# Reshaping a minibinder against acylphosphatase

The target is a eukaryotic acylphosphatase, a small enzyme that hydrolyzes acyl phosphates. The site combines a loop bearing an exposed phenylalanine, the helix that follows it, and several nearby arginines.

Target sequence: MSQSSPQLTQLQFEVHGRVQGVFFRAHTVSHAQKLGLVGWCANTARRTVVGEVQGPEDKVEEMKYWLGHVGSPASSITRLDVAKVGPIEALGFGEMSRRPNVP

Starting minibinder, 66 residues: MSRLERIIEQTYELAKDDMDNPEERRLFETYFENPGSASFTPSERRRLRRLIRQYFRLFLAYLAAQ

The predicted pose of the binder on its target:
Amino acid sequence: MSQSSPQLTQLQFEVHGRVQGVFFRAHTVSHAQKLGLVGWCANTARRTVVGEVQGPEDKVEEMKYWLGHVGSPASSITRLDVAKVGPIEALGFGEMSRRPNVP
Amino acid sequence: MSRLERIIEQTYELAKDDMDNPEERRLFETYFENPGSASFTPSERRRLRRLIRQYFRLFLAYLAAQ
């Protein structure tokens, strides 16, 4: 049985804490881009940041750590909620971007 | 475009997107889109100075992280 290609993974998340008004989305996009990930992030009416990242499993795990423990310099993360995580067959986005606020 | 103009433009675009308060965004947009010509109340000037200082510091931290 031959080796398969690297596993693509998706992570859908919500970050709680002081994460709005501190350039969190800008840093999220920049960090995801450095890891070669695609997806999106947005502010919510709940004062959280939600989004999705997709790419190689190991890079998604690195991003998950960053979202839960690092964030932007001015942020203060209290909780990372994982709404969905798992393998995908193909990337669903062409880039990593900030999106307009969501409910 | 000069280096300073690029920094101001990048700061403006990122800060504008980060602002949730529509009135603060309007003040910020008015200031940057109408240099030297916009008129502000003393209260608006104070708020605008705080916003500019806040977002310039956030932008410098963002650049340092790149």

The binder surrounds target F23 with L14 and A15 from helix 1 and Y55, L58, F59 and Y62 from helix 3. Its acidic loop, just after helix 1, faces the target's loop backbone and arginines. Every structure and binding outcome here is computed, and none is measured. Each candidate is built from the best design so far, called the parent, and compared with it.

## The acidic loop and the face of helix 3

The first candidate is D17L+Q54D+L58F+A65I. In the parent, D17 forms salt bridges with target R25 and R98, Q54 grazes target G21, L58 rests against target V22 and F23, and the A65 backbone hydrogen-bonds to target K34. The set likely disfavors complex formation, by a wide margin. No reliable complex emerges. Lost charge pairing and crowding along helix 3 are both plausible causes.

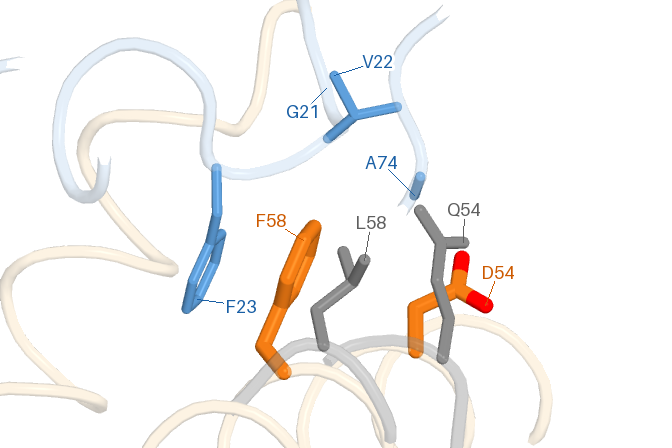
L58F and Q54D overlaid on the parent's pose beside target G21, V22, F23 and A74, with old side chains gray, new ones orange and target residues blue. Only one of the repeated predictions is pictured each time, with dashes for its possible hydrogen bonds; the description keeps to bonds found in a majority of the models.

L14M+D17E+D18R+L58F alters two leucines touching target F23, the salt-bridging D17, and D18, which hydrogen-bonds to the backbone of target F23. Swapping these in is predicted to leave a much weaker binder. It has no dependable placement. An arginine at binder position 18 brings positive charge near target R25, which may repel it, though that change is not isolated.

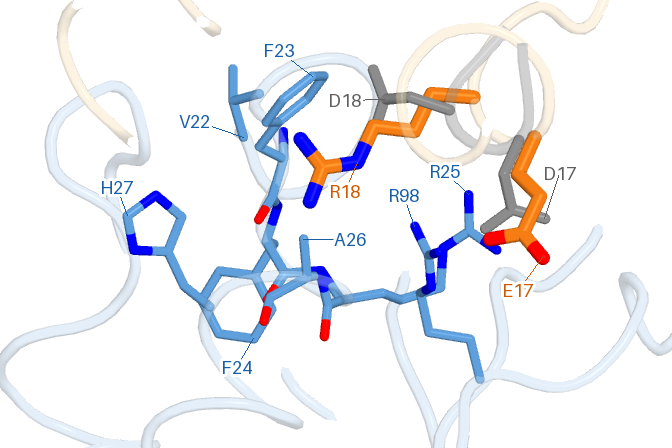
D18R and D17E overlaid on the parent's pose, with target V22 through H27 and R98.

E29V+Y62F pairs a helix 2 position that has no lasting target contact with Y62, which lies against target F23, A26 and H27. The binder carrying both is predicted to outperform the parent, and becomes the new parent. F62 keeps those neighbors and adds target S30, while V29 stays out of contact. The ring may settle more easily without a hydroxyl to accommodate, but an indirect contribution from V29 is possible.

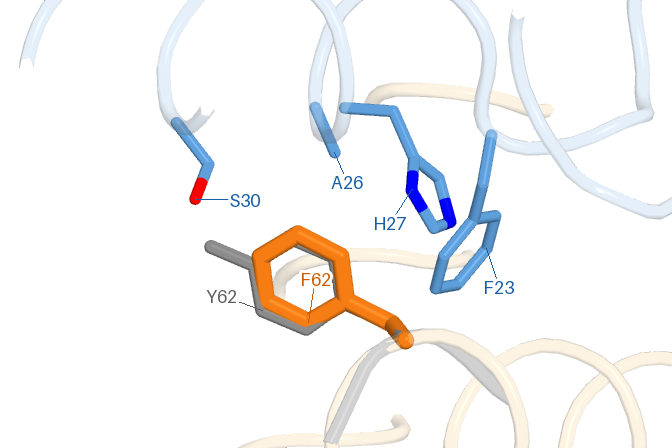
Y62F beside target F23, A26, H27 and S30.

Next is D18M+L58Y+F59L+Q66E. The parent's D18 hydrogen-bonds to the backbone of target V22 and F23, its L58 and F59 flank target F23, and its Q66 hydrogen-bonds to target S30. Judged against the parent, this candidate's predicted hold is far looser, with no settled binding mode. Methionine cannot reproduce the backbone bonds of a carboxylate, which offers one explanation among the four changes.

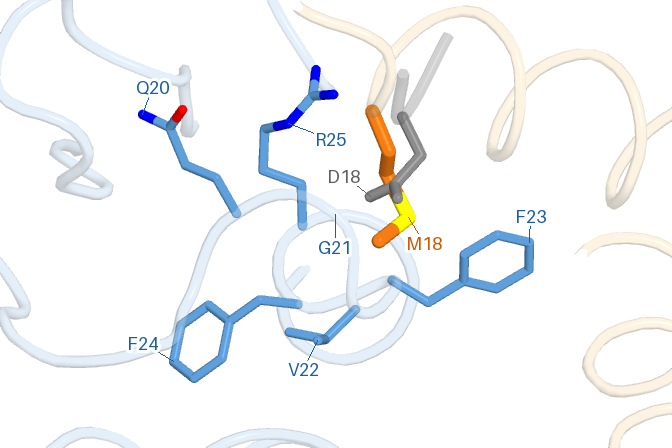
D18M overlaid on the parent's pose, with target Q20 through R25.

L14F+D17N+D18N+D20N enlarges a side chain touching target F23 and neutralizes three aspartates. D17 pairs with target R25 and R98, D18 with the target's loop backbone, and D20 with target R47. The combination likely disfavors complex formation strongly. The complex is left undefined. Since asparagine is about the size of aspartate, lost charge is a reasonable suspect, as is the bulk of binder F14.

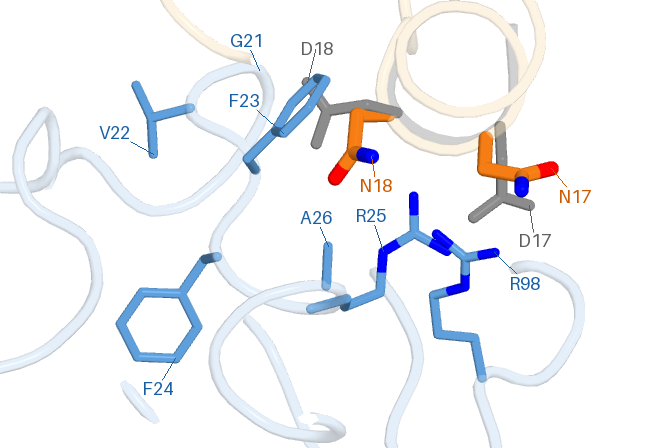
D18N and D17N overlaid on the parent's pose, with target G21 through A26 and R98.

F62Y+Q66E restores the hydroxyl on the ring lying against target F23, A26, H27 and S30, and puts a charge in place of the glutamine bonded to target S30. The swap is expected to leave a far weaker binder, with no trustworthy pose. The starting design docks with Y62, so the reversion alone seems insufficient. E66, which cannot donate a side-chain hydrogen bond, may contribute.

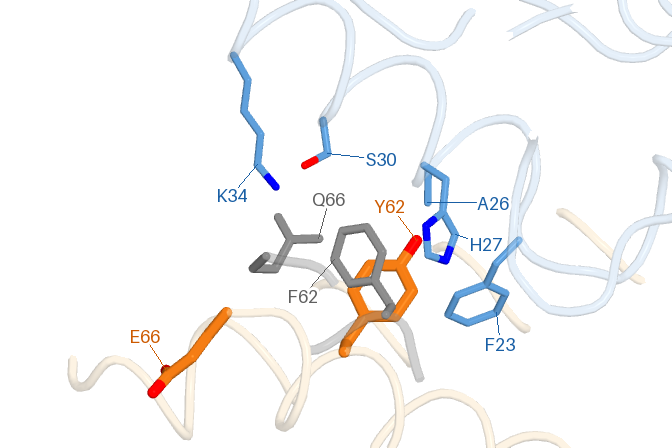
F62Y and Q66E overlaid on the parent's pose, with target F23, A26, H27, S30 and K34.

D17I+D20N+F62I replaces the aspartates paired with target R25, R98 and R47, along with the ring against the target helix. This binder is predicted to fall far short of the parent, and its placement is uncertain. A short, branched isoleucine at binder position 62 probably covers the helix less well than a flat ring, although the loop changes confound that reading.

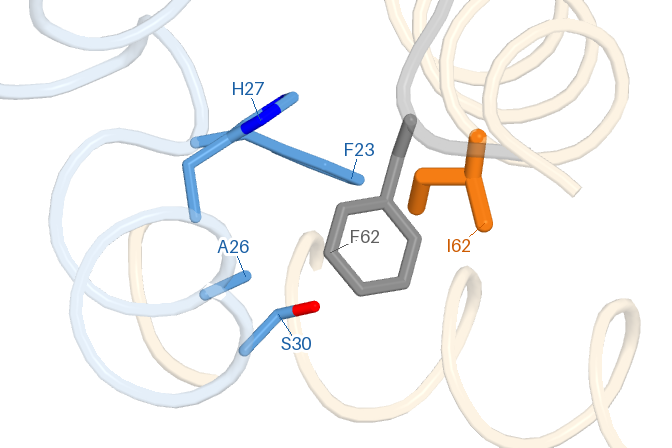
F62I overlaid on the parent's pose, with target F23, A26, H27 and S30.

In L14E+D17W+Y55S, the outgoing L14 and Y55 both touch target F23, and D17 pairs with target R25 and R98. The modelled hold is much looser than the parent's, and no clear complex forms. A charge at binder position 14 and a small polar group at 55 would plausibly strip away the hydrophobic shelter around target F23, whatever the tryptophan does.

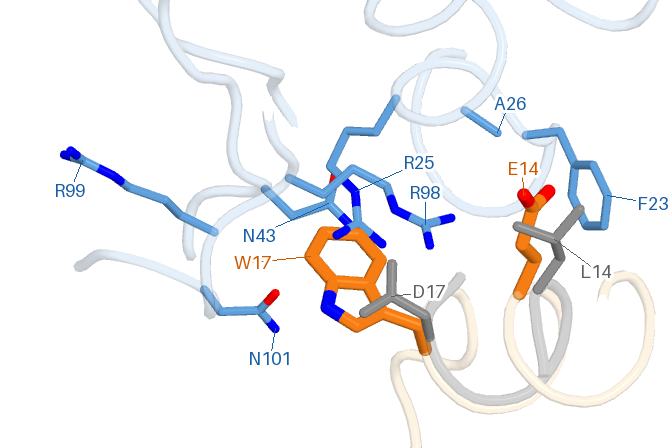
D17W and L14E overlaid on the parent's pose, with target residues including F23, R25, N43 and R98.

## Around target G21 and along the neighboring helix

D20P replaces only the loop aspartate that forms a salt bridge with target R47. It likely favors complex formation, and is carried forward. P20 gives up the salt bridge and sits against target G21. Proline restricts the backbone, so it may hold the binder's loop in a useful shape as well as supplying a contact. Charge at this position appears dispensable.

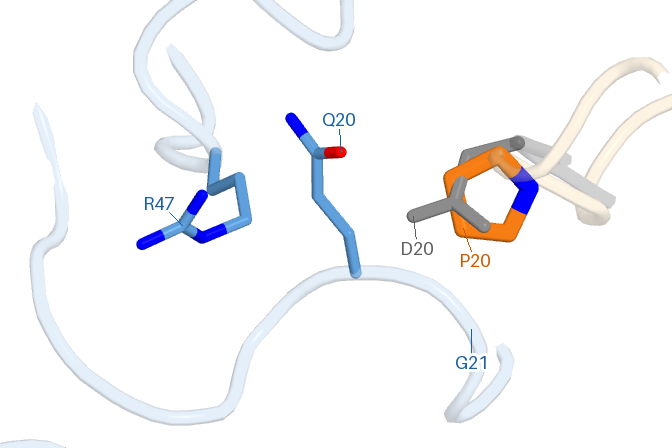
D20P beside target Q20, G21 and R47.

Q54Y changes a helix 3 glutamine that only brushes target G21. Swapping it in is predicted to give a stronger binder, which becomes the parent. Y54 hydrogen-bonds to the backbone of target G21. The longer, more rigid side chain probably presents its hydroxyl where the flexible glutamine cannot keep a steady bond.

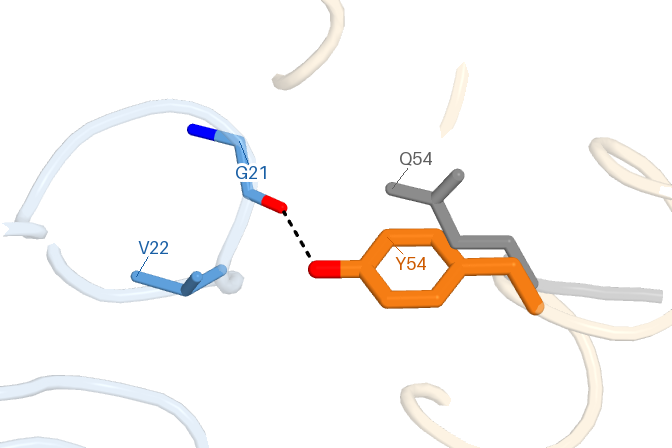
Q54Y beside target G21 and V22.

D18K+L58I+F62H+A65M spans the interface. D18 and L58 engage target V22 and F23, F62 covers the target helix, and the A65 backbone bonds to target K34. The binder carrying this set is expected to underperform the parent badly. No convincing pose remains. Lysine is probably a poor partner for backbone groups that suit a carboxylate, and the helix 3 changes may add to the cost.

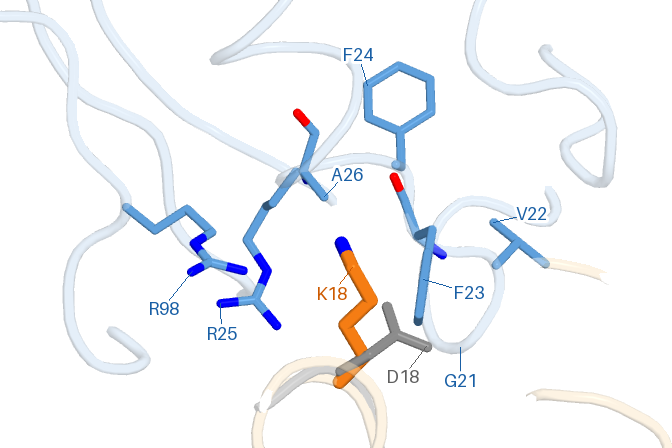
D18K overlaid on the parent's pose, with target G21 through A26 and R98.

A15D+P20F+F62W+A65L enlarges four side chains. A15 lightly contacts target F23, P20 meets target G21, F62 lies along the target helix, and A65 bonds through its backbone to target K34. Against the parent, the computed hold is far looser, with no reliable docking. Charge beside target F23 or excess bulk elsewhere could account for it.

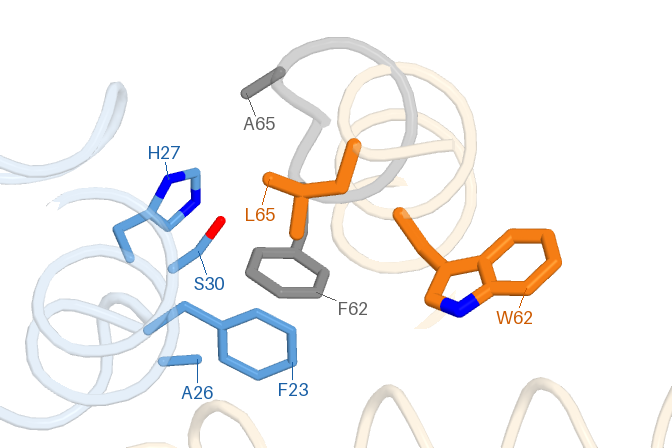
F62W and A65L overlaid on the parent's pose, with target F23, A26, H27 and S30.

D18P+Y54A+F59Y replaces two side chains that hydrogen-bond to the target backbone from G21 to F23, and a ring touching target F23. It likely disfavors complex formation heavily. The binder finds no definite position. Neither proline nor alanine can supply those side-chain bonds, which suggests a lost grip on the target loop.

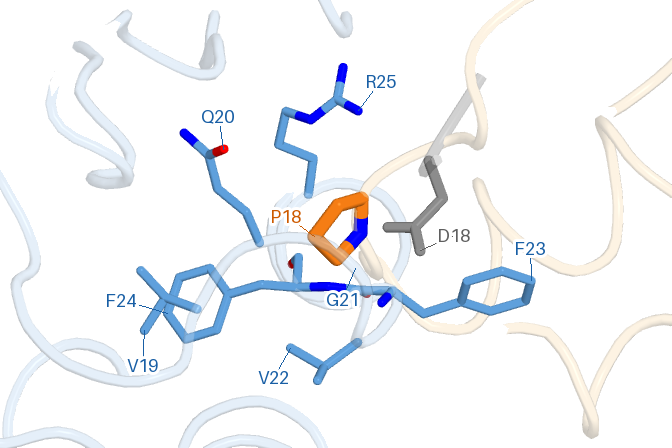
D18P overlaid on the parent's pose, with target V19 through R25.

## The rim and the pocket for target F23

M19I+N21D+T30S+A61T changes three binder residues without steady target contacts, plus A61, which skims target H27 and P73. The swap is predicted to make a stronger binder, and all four replacements are kept. T61 rests against target P73 and D21 grazes target R47, while binder I19 and S30 stay out of contact.

Elsewhere, binder A15 closes on target F23 and D18 gains hydrogen bonds to target G21, but P20 leaves that glycine and D17 loses its salt bridges. The loop seems to reseat, trading charge pairs for backbone bonds. No single replacement can take the credit.

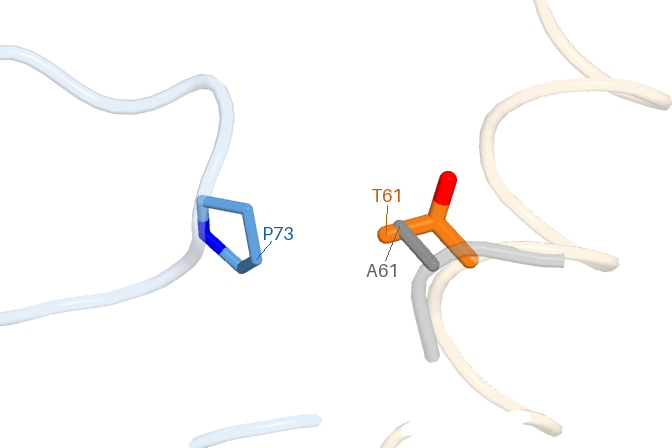
A61T beside target P73.

T11M changes a helix 1 threonine at the very edge of target F23. This binder is predicted to roughly match the parent, which stays in place. M11 makes no lasting contact. Binder P20 and F62 gain contacts with target G21 and F23, respectively, while L14 loses target A26 and D18 loses a hydrogen bond to target G21 and a salt bridge to target R25. These shifts may cancel.

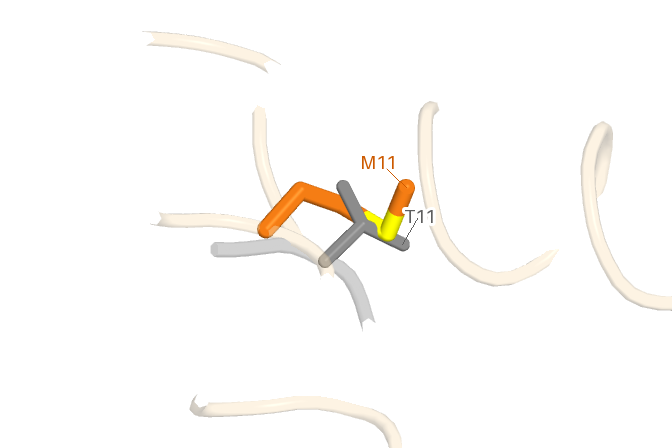
T11M, with no target residue near enough to draw.

L4Y+I7E+F59L combines two helix 1 positions away from the target with F59, which touches target F23. Judged against the parent, the predicted hold is firmer, and this candidate takes its place. L59 still touches target F23, while Y4 and E7 make no steady contact. Binder E13 gains a salt bridge to target R98, and D17 regains its bridges to target R25 and R98. A subtle repositioning of helix 1 is possible, but the contacts do not reveal which replacement is responsible.

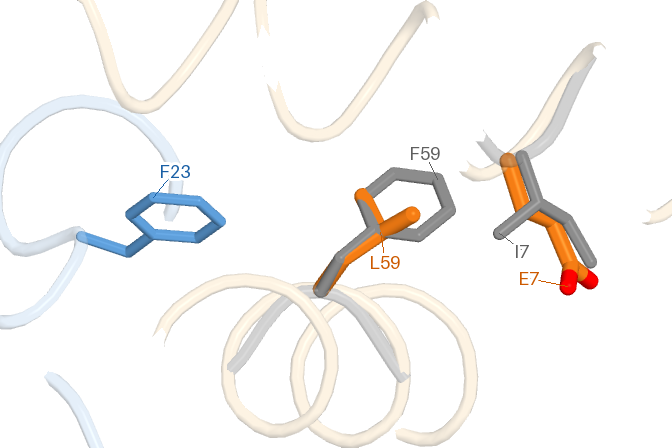
F59L and I7E, with target F23.

Y55L replaces only the helix 3 tyrosine lying against target G21 and F23. It likely disfavors complex formation severely, and no credible pose survives. Leucine is still hydrophobic, so the position appears to need more than that, probably the reach and flat surface of the ring and perhaps its hydroxyl. The earlier set containing Y55S is consistent with this.

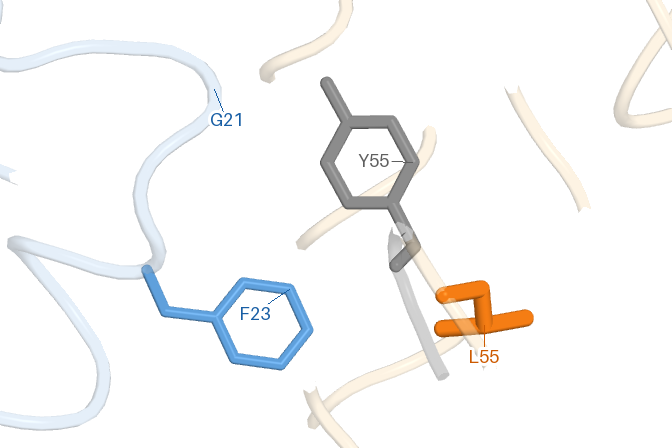
Y55L overlaid on the parent's pose, with target G21 and F23.

D18N+Y55R changes that same tyrosine together with D18, which now bonds to the backbone of target G21, V22 and F23 and to target R25 and N43. Swapping in the pair is expected to leave a much weaker binder, without a well-defined complex. Asparagine cannot make the salt bridge, and arginine puts charge beside target F23. Since losing Y55 can be costly by itself, the share due to D18N is unknown.

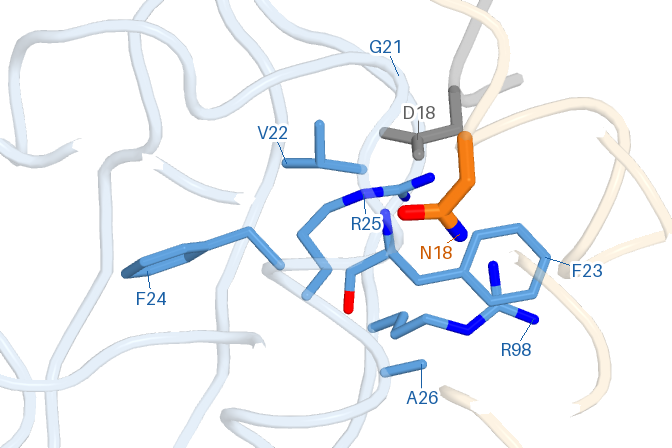
D18N overlaid on the parent's pose, with target G21 through A26 and R98.

## The whole interface

The best design carries L4Y+I7E+M19I+D20P+N21D+E29V+T30S+Q54Y+F59L+A61T+Y62F. It is predicted to bind far better than the starting design, and its interface is modelled with confidence.

Final sequence: MSRYEREIEQTYELAKDDIPDPEERRLFVSYFENPGSASFTPSERRRLRRLIRYYFRLLLTFLAAQ

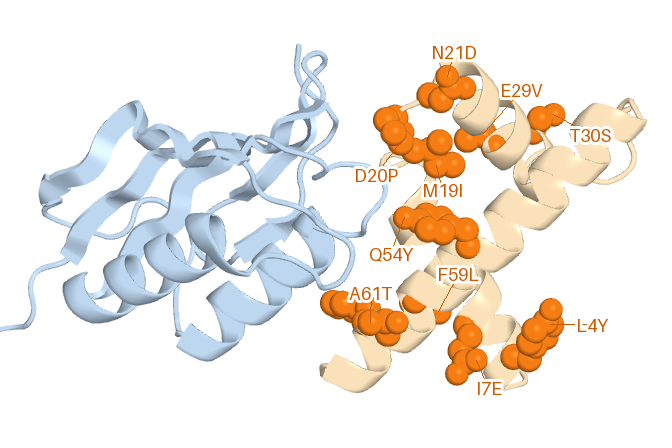
The final complex, with the target pale blue, the binder pale orange and side chains that differ from the start as orange spheres.

The predictions favor a hydrophobic pocket around target F23, built from binder L14, A15, Y55, L58 and L59. Tyrosine at 55 has the most direct support, while 59 accepts leucine or phenylalanine. Along the target helix they favor binder F62, with the A65 backbone and Q66 supplying hydrogen bonds and T61 meeting target P73 nearby.

They also favor polar groups that engage the target's loop backbone, namely aspartate at binder position 18 and tyrosine at 54, with proline at 20 alongside. Binder E13 and D17 complement the target's arginines, although individual salt bridges can be traded away. Every candidate replacing D17 or D18 fares far worse, but always alongside other replacements, so the case for keeping them is suggestive.

The predictions argue against removing the Y55 ring. With less certainty, they also argue against placing charge in the hydrophobic pocket, neutralizing or reversing the charge of D18, and enlarging several contact residues at once.